Researcher: The target is a DUF3168 domain-containing protein from Sphingomonas, with this sequence: MSAGAVLYAATLAHLRRRTRVFAAPPLRAAMPRVTLDDPMLGAADASGVSGRVGTIAVTYTDVGEQPERLRALIVAVETAMETMPADLGAEGWRLAGLRLARSRLVRGKAEHWIGTSTFAVRMFRIN

The starting minibinder is: MIKIEKILKMENYYEVKLNKNFTVLYLKHKGKKKSKVLLLGEPDYTEEEKKEAVKLVRKRVKELQ

The two are predicted to dock like this:
Amino acid sequence: MSAGAVLYAATLAHLRRRTRVFAAPPLRAAMPRVTLDDPMLGAADASGVSGRVGTIAVTYTDVGEQPERLRALIVAVETAMETMPADLGAEGWRLAGLRLARSRLVRGKAEHWIGTSTFAVRMFRIN
Amino acid sequence: MIKIEKILKMENYYEVKLNKNFTVLYLKHKGKKKSKVLLLGEPDYTEEEKKEAVKLVRKRVKELQ
């Protein structure tokens, strides 16, 4: 099981205890929709320690004249991510750090709204 | 200001959480006078703050031993 798969599974489980979150790619689902995207990780090894550094993102979509429901979901998800556990639940991987790197909400076509929360993440495993 | 928020004593190392979601590993090295300290992550710390973090972690772990 890859480091990315471990992080994805732990994050998905954590968020699902608090809100409805779809795996990527999303199914055709009612709006508003929250989707957890696959992590993008690179190696950051040190002597005796396997490491990965990169990002994990959440994408939000809704329709409407104003994105009120999305703003609420963005706050809820970003708050939930602050309590991600250090123990990621498999293969000895642990979370070293997770922080909100970017929060963006833009209007698309036909009153579609797209939000993205991007979290910088670092994880490690003692060899 | 750099603060230790949590220390976990593991079998062969200490996992130290600092403010701003930064983790420092204090690794024991057999036969060496000092253990190795690894800074995991690159928060908005300056080089001076990184030095302070290492010093703080070494001091606190010594107090626990």

Modeller: Every structure and binding effect discussed here is computed, not measured.

Researcher: Round 1 edits the binder with Y26L+L27Y+K33W+K34R. Only L27 reaches the target, grazing its S47, V49 and I126. True or false: this costs predicted binding.

Modeller: False; predicted binding rises greatly, and this becomes the parent. Y27 hydrogen-bonds to the backbone of target S47 and packs against G48, V49 and I126, while binder R34 just reaches S47. The pose shifts, bringing binder H29 and K36 against that same target loop at the expense of some packing on R94 and A96. Tyrosine's ring and hydroxyl plausibly suit this spot, but the four edits share the credit.

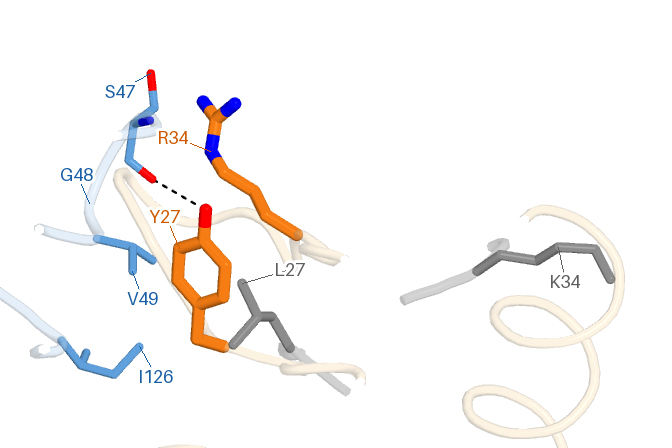
Binder edits L27Y and K34R near target S47, G48, V49 and I126, with old side chains gray, new ones orange and target residues blue. These views use one predicted model apiece and draw its polar contacts as dashes; the text goes by what most predictions agree on, which may be fewer bonds.

Researcher: Round 2 is E15A+K36Q+L38V+L39A. E15 forms a salt bridge with target R94, K36 touches A46, L38 rests on A96, R122 and F124, and L39's backbone bonds to R122. Should this bind worse than the parent?

Modeller: Yes, far worse in the prediction, with no reliable placement on the target. Removing a charge pair while shortening two leucines may strip away too much.

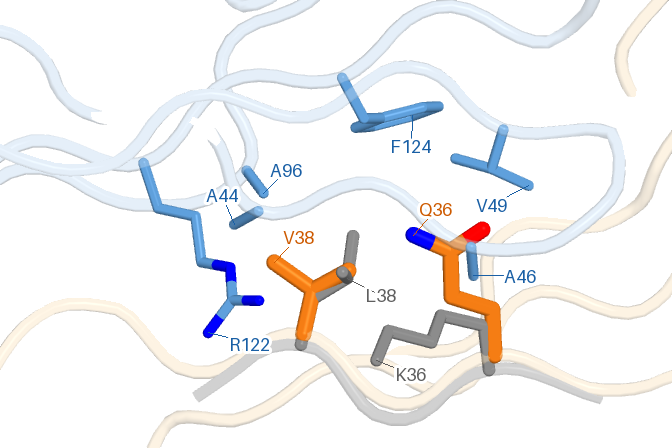
L38V and K36Q, overlaid on the parent's pose, near target A46, A96, R122 and F124.

Researcher: Round 3 tries L38M alone, changing the leucine on target A96, R122 and F124. Is stronger engagement expected?

Modeller: No, much weaker. Methionine touches the same three residues, but binder L25 loses target V49, while K36 gains a bond to A44's backbone. Branched leucine may fit better than a flexible chain, though these contacts hardly explain so large a drop.

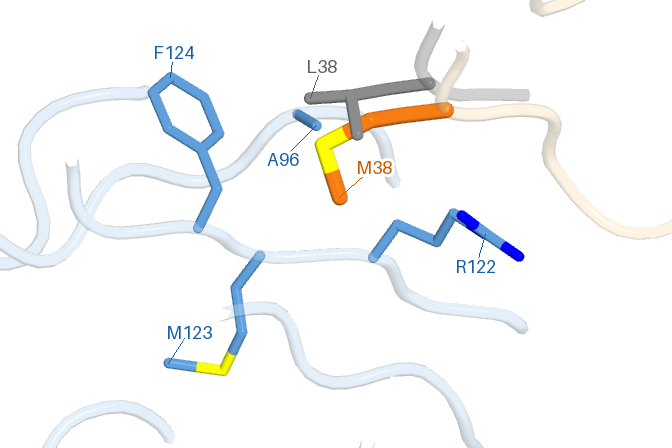
L38M beside target A96, R122 and F124.

Researcher: Round 4 is F22N, at a strand position with no lasting target contact. True or false: modelled binding suffers.

Modeller: False; modelled binding improves, and N22 is carried forward. It only brushes target A96, so contacts leave the gain unexplained.

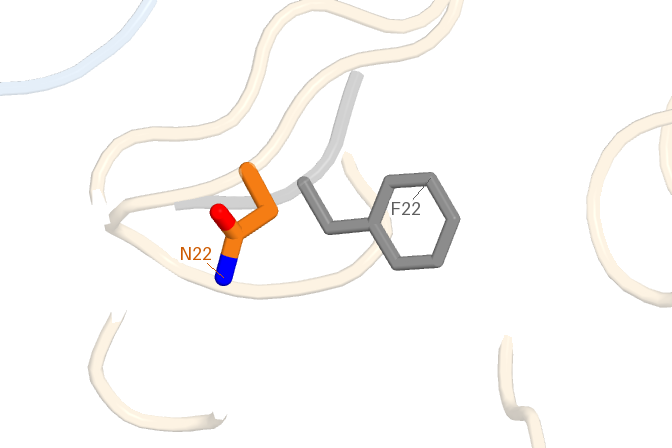
The binder's F22N edit, with no target residue close enough to draw.

Researcher: Round 5 is E15L+N22F+T23V+L40S. E15 pairs with target R94, N22 brushes A96, and T23 bonds to A96's backbone. L40 now lies against G97, L98, R99, A120 and V121. Should we expect worse binding?

Modeller: Yes, much worse, and no convincing complex emerges. Leucine cannot form the salt bridge, valine lacks threonine's hydroxyl, serine offers little packing, and round 4 is undone. Any of these could contribute.

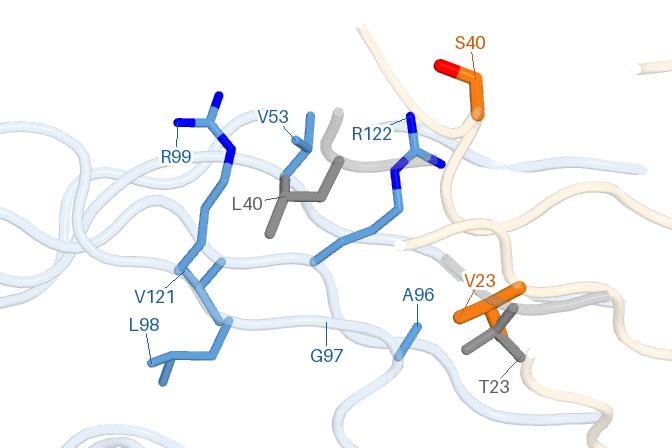
L40S and T23V, superimposed on the parent's pose, near target A96, G97, L98, R99 and V121.

Researcher: Round 6 is E15W+K17T+K36W+L40W. E15 meets target R94, K17 bonds to A96's backbone, K36 touches A46, and L40 covers the patch around G97. Is the predicted hold stronger?

Modeller: No, far weaker, and the binder's position is uncertain. Three tryptophans may crowd the interface, and the charge pair is gone too.

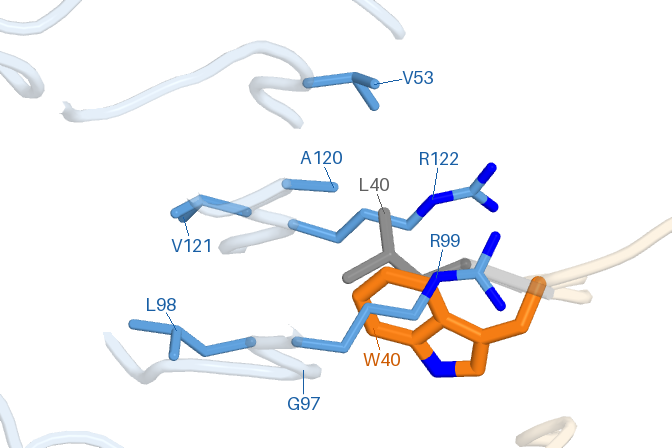
L40W with target G97, L98, R99, A120 and V121.

Researcher: Round 7 is Y27W+L40S. Y27 bonds to target S47 and packs on G48, V49 and I126; L40 fills the G97 patch. True or false: computed binding falls.

Modeller: True, and steeply. W27 retains the S47 bond and much of the packing. S40 keeps a backbone bond to target R99 but packs only against G97. Binder H29 loses a bond to S47, and E42 its salt bridge with R99. The emptied patch is the likelier cause, though neither edit is isolated.

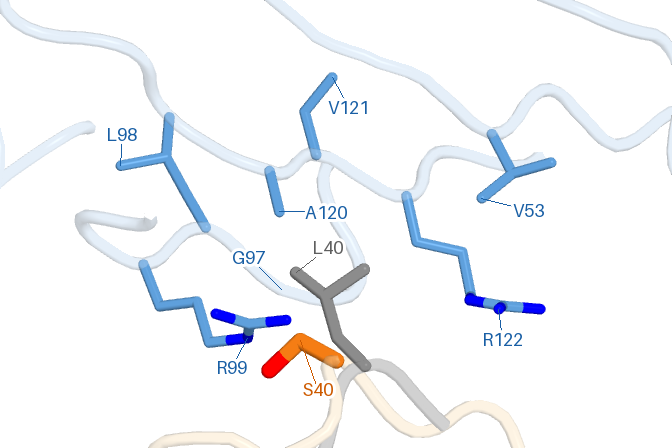
L40S among target G97, L98, R99, A120 and V121.

Researcher: Round 8 is E15Q+K36S+L38S+E42F. The glutamates pair with target R94 and R99, K36 touches A46, and L38 rests on A96, R122 and F124. Does it fall below the parent?

Modeller: Yes, predicted binding is far poorer. Q15 still hydrogen-bonds to target R94, but S36 scarcely reaches A46, and S38 and F42 make no stable contact. Binder K17, H29 and L40 each lose a hydrogen bond. Giving up the leucine's packing and the R99 salt bridge probably matters more than the glutamine.

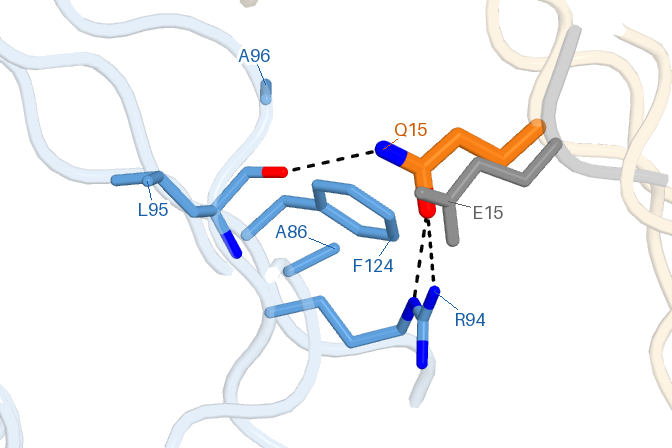
E15Q near target R94, L95 and F124.

Researcher: Round 9 is L40F alone. The leucine fills the G97 patch and bonds through its backbone to target R99. Will the modelled grip tighten?

Modeller: No, it weakens greatly. F40 touches the whole patch plus target R122, yet loses the backbone bond. Touching more need not mean fitting better: the rigid ring may sit poorly in a space that suits leucine.

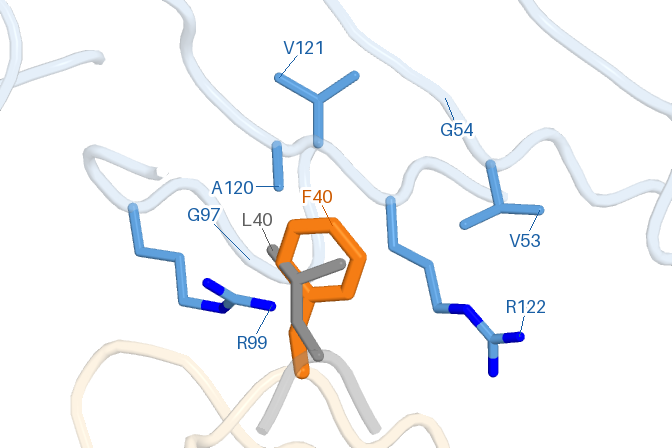
L40F against target G97, R99, A120, V121 and R122.

Researcher: Round 10 is E15D+K36E. E15 pairs with target R94 and packs on it and F124; K36 touches A46. True or false: some predicted binding is lost.

Modeller: False; it gains in the prediction and becomes the parent. D15 keeps the salt bridge and the F124 contact, E36 still touches A46, and binder K17's bond moves from the backbone of target A96 to that of L95. Reversing the charge at 36 may ease repulsion from target R122, which lay near the lysine in an earlier parent, but the edits are not separated.

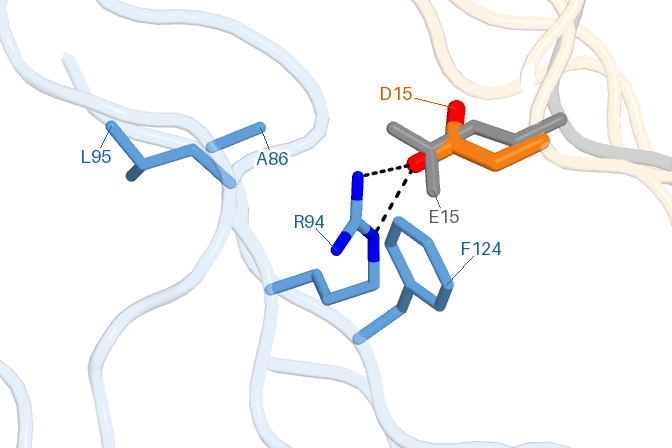
E15D beside target R94, L95 and F124.

Researcher: Round 11 is L8I+D15E+N21D+A53I. L8 grazes target R94, D15 pairs with it, N21 touches R99, and binder A53 sits in a helix without steady contact. Should binding be worse?

Modeller: Yes, it is predicted to be worse. Contacts barely change, with E15 keeping the salt bridge and D21 still on target R99, so they do not explain the loss.

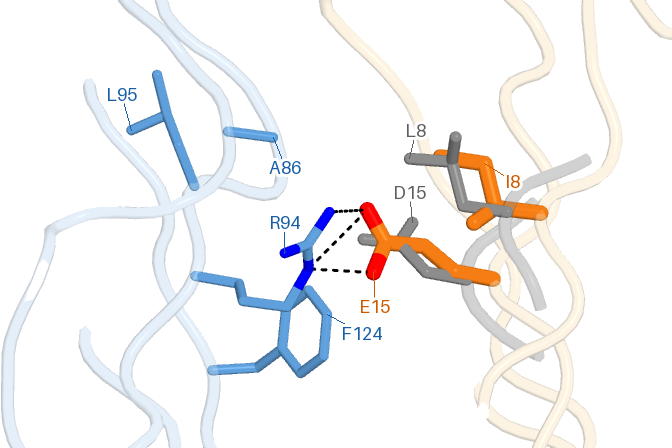
D15E and L8I near target A86, R94 and F124.

Researcher: Round 12 is M10D+D15M+K17F+L25A. M10 and D15 meet target R94, K17 bonds to L95's backbone, and L25 packs on V49 and F124. Is tighter binding expected?

Modeller: No, far weaker binding, without a dependable pose. Polar groups at 15 and 17 disappear and a central leucine shrinks, which the new acid at 10 apparently cannot offset.

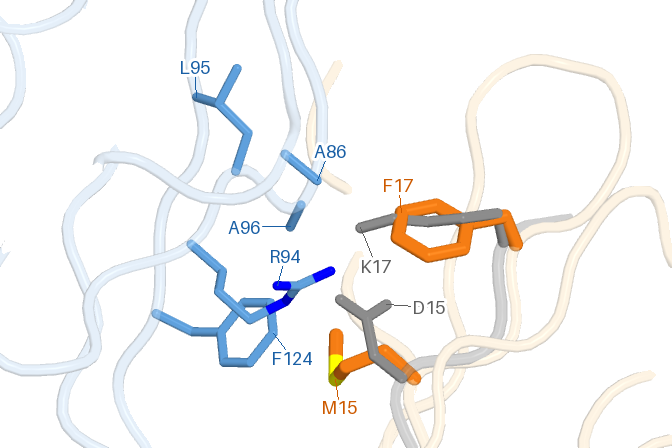
K17F and D15M, placed on the parent's pose, near target R94, L95, A96 and F124.

Researcher: Round 13 is H29F. The histidine lies against target S47 and G48. True or false: computed binding drops.

Modeller: False; computed binding is about unchanged, and the parent stays. F29 covers the same two residues, suggesting either ring serves here.

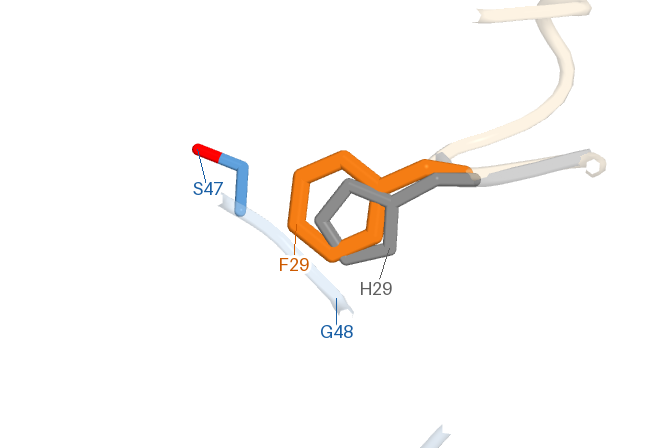
H29F beside target S47 and G48.

Researcher: Round 14 is N21H+E36L+L38I+L40F. N21 touches target R99, E36 touches A46, L38 lies on A96, R122 and F124, and L40 fills the G97 patch. Should it bind less well?

Modeller: Yes, much less well in the model. All four keep their contacts, including the backbone bond at 40, and L36 adds target V49, but binder E42 loses its hold on R99. L40F was costly alone, so it is a suspect, and a lost backbone bond cannot be its whole explanation.

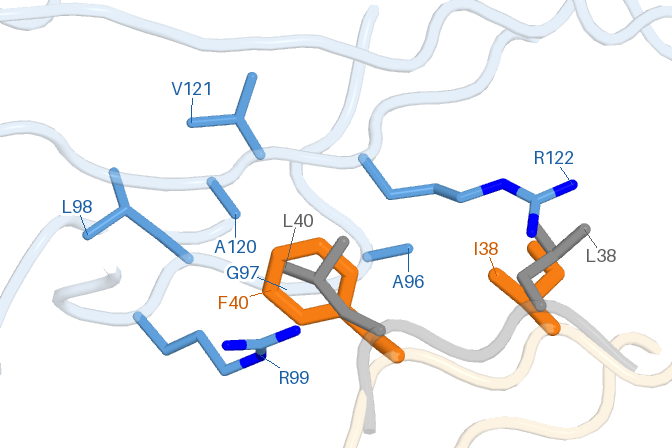
L40F and L38I near target A96, G97, R99 and R122.

Researcher: Round 15 is L8F+D15Q. L8 skims target R94, and D15 forms a salt bridge with it. Will predicted engagement strengthen?

Modeller: No, it is about the same, so the parent remains. F8 packs on target A86, while Q15 hydrogen-bonds to R94 and L95's backbone and still touches F124. Hydrogen bonds may substitute for the charge pair, unless F8 is compensating.

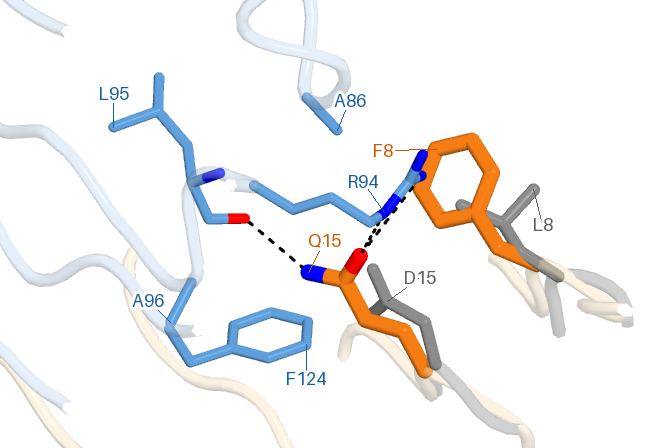
D15Q and L8F near target A86, R94, L95 and F124.

Researcher: Round 16 is L25E+L38F+L39I+G41F. L25 and L38 flank target F124, L39's backbone bonds to R122, and G41 grazes R99. True or false: modelled binding declines.

Modeller: True, sharply, and no trustworthy pose is found. A charge against nonpolar target V49 and F124 is probably costly, and two new rings may add crowding.

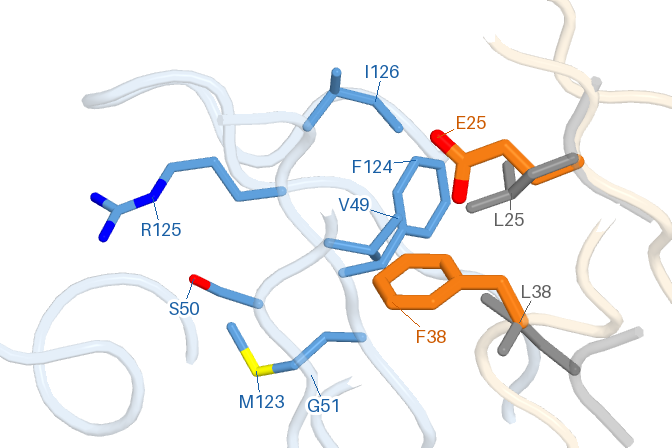
L38F and L25E, overlaid on the parent's pose, near target V49, F124 and I126.

Researcher: Round 17 is K17N+K20E+R34S+L40Y. K17 bonds to target L95, K20 lightly touches E82 and A96 through L98, R34 brushes S47, and L40 fills the G97 patch. Should we expect a weaker binder?

Modeller: Yes, the prediction is far weaker, with no settled placement. Tyrosine may misfit as phenylalanine seems to, and E20 could repel target E82.

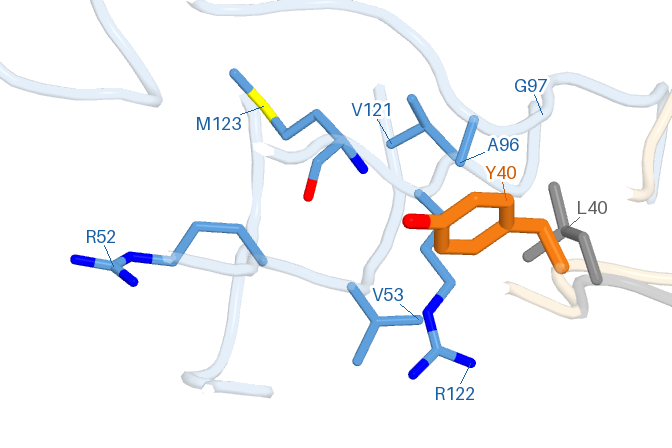
L40Y, superimposed on the parent's pose, near target V53, G97, V121 and R122.

Researcher: Round 18 is L38S+L40V, changing the leucines on target F124 and the G97 patch. Will computed binding be stronger?

Modeller: No, much weaker, and the docking is unreliable. Both side chains shorten, probably leaving gaps against the target's strands.

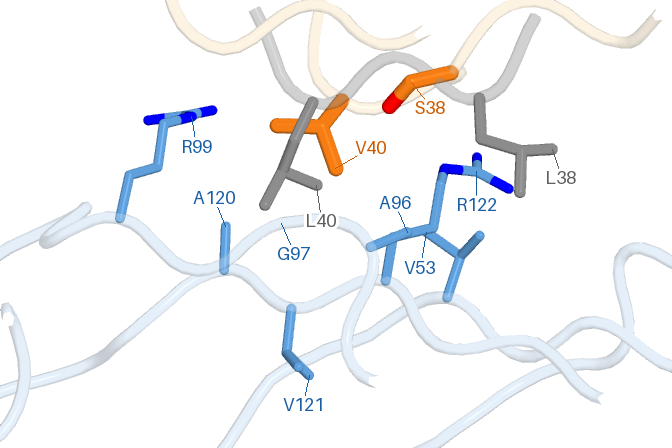
L40V and L38S near target A96, G97, R99 and R122.

Researcher: Round 19 is Y13L+K20A+Y27F+H29S. Y13 packs on target F124 and I126, K20 skims E82 and A96 through L98, Y27 bonds to S47, and H29 covers S47 and G48. True or false: predicted binding suffers.

Modeller: True, heavily, with no credible pose. Two rings and Y27's hydroxyl vanish together, plausibly loosening the hold around target S47 and I126.

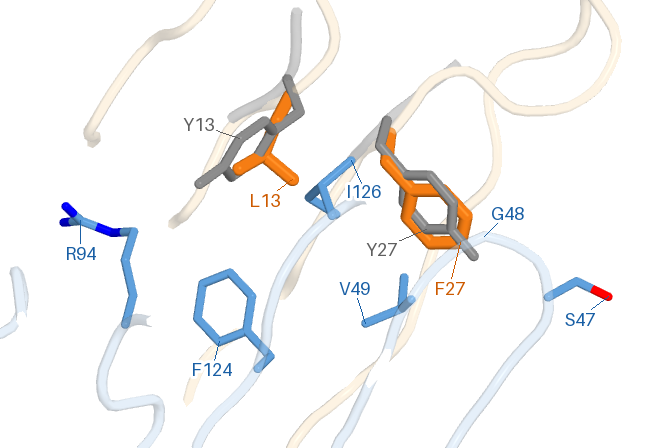
Y27F and Y13L, placed on the parent's pose, near target S47, G48, V49, F124 and I126.

Researcher: Which design is best overall?

Modeller: The one from round 10, carrying E15D+F22N+Y26L+L27Y+K33W+K34R+K36E. It has a confidently modelled interface and is predicted to bind far better than the start: MIKIEKILKMENYYDVKLNKNNTVLLYKHKGKWRSEVLLLGEPDYTEEEKKEAVKLVRKRVKELQ

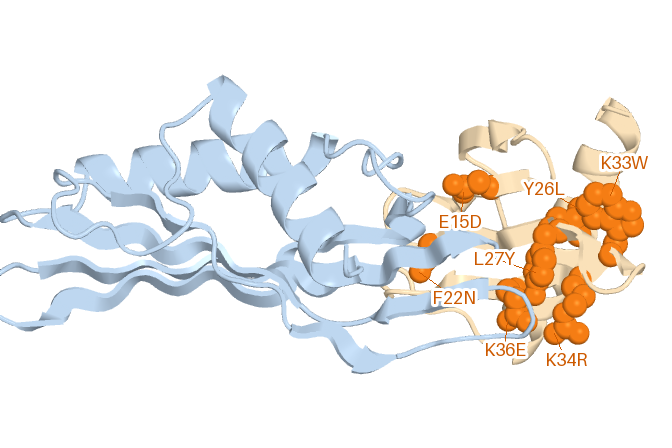
The final complex, with the target pale blue, the binder pale orange and side chains that differ from the start as orange spheres.

Researcher: What does this target want from a binder?

Modeller: The predictions favor leucine at binder position 38, against target A96, R122 and F124, and at 40, against G97 through R99, A120 and V121. Even L38M and L40F are each costly alone.

Support for the rest comes mostly from combined edits. It points to nonpolar L25 on target V49 and F124, Y13 on F124 and I126, Y27 bonding to S47, and histidine or phenylalanine at binder 29. Facing the target's arginines, the models favor an acid or possibly glutamine at 15 for R94 and glutamate at 42 for R99. They retain binder K17 and T23 bonding to the backbone of target L95 and A96, and prefer N22 and, with D15, E36.

They argue against resizing the two key leucines, putting charge on the nonpolar center, or making the arginines' polar partners hydrophobic.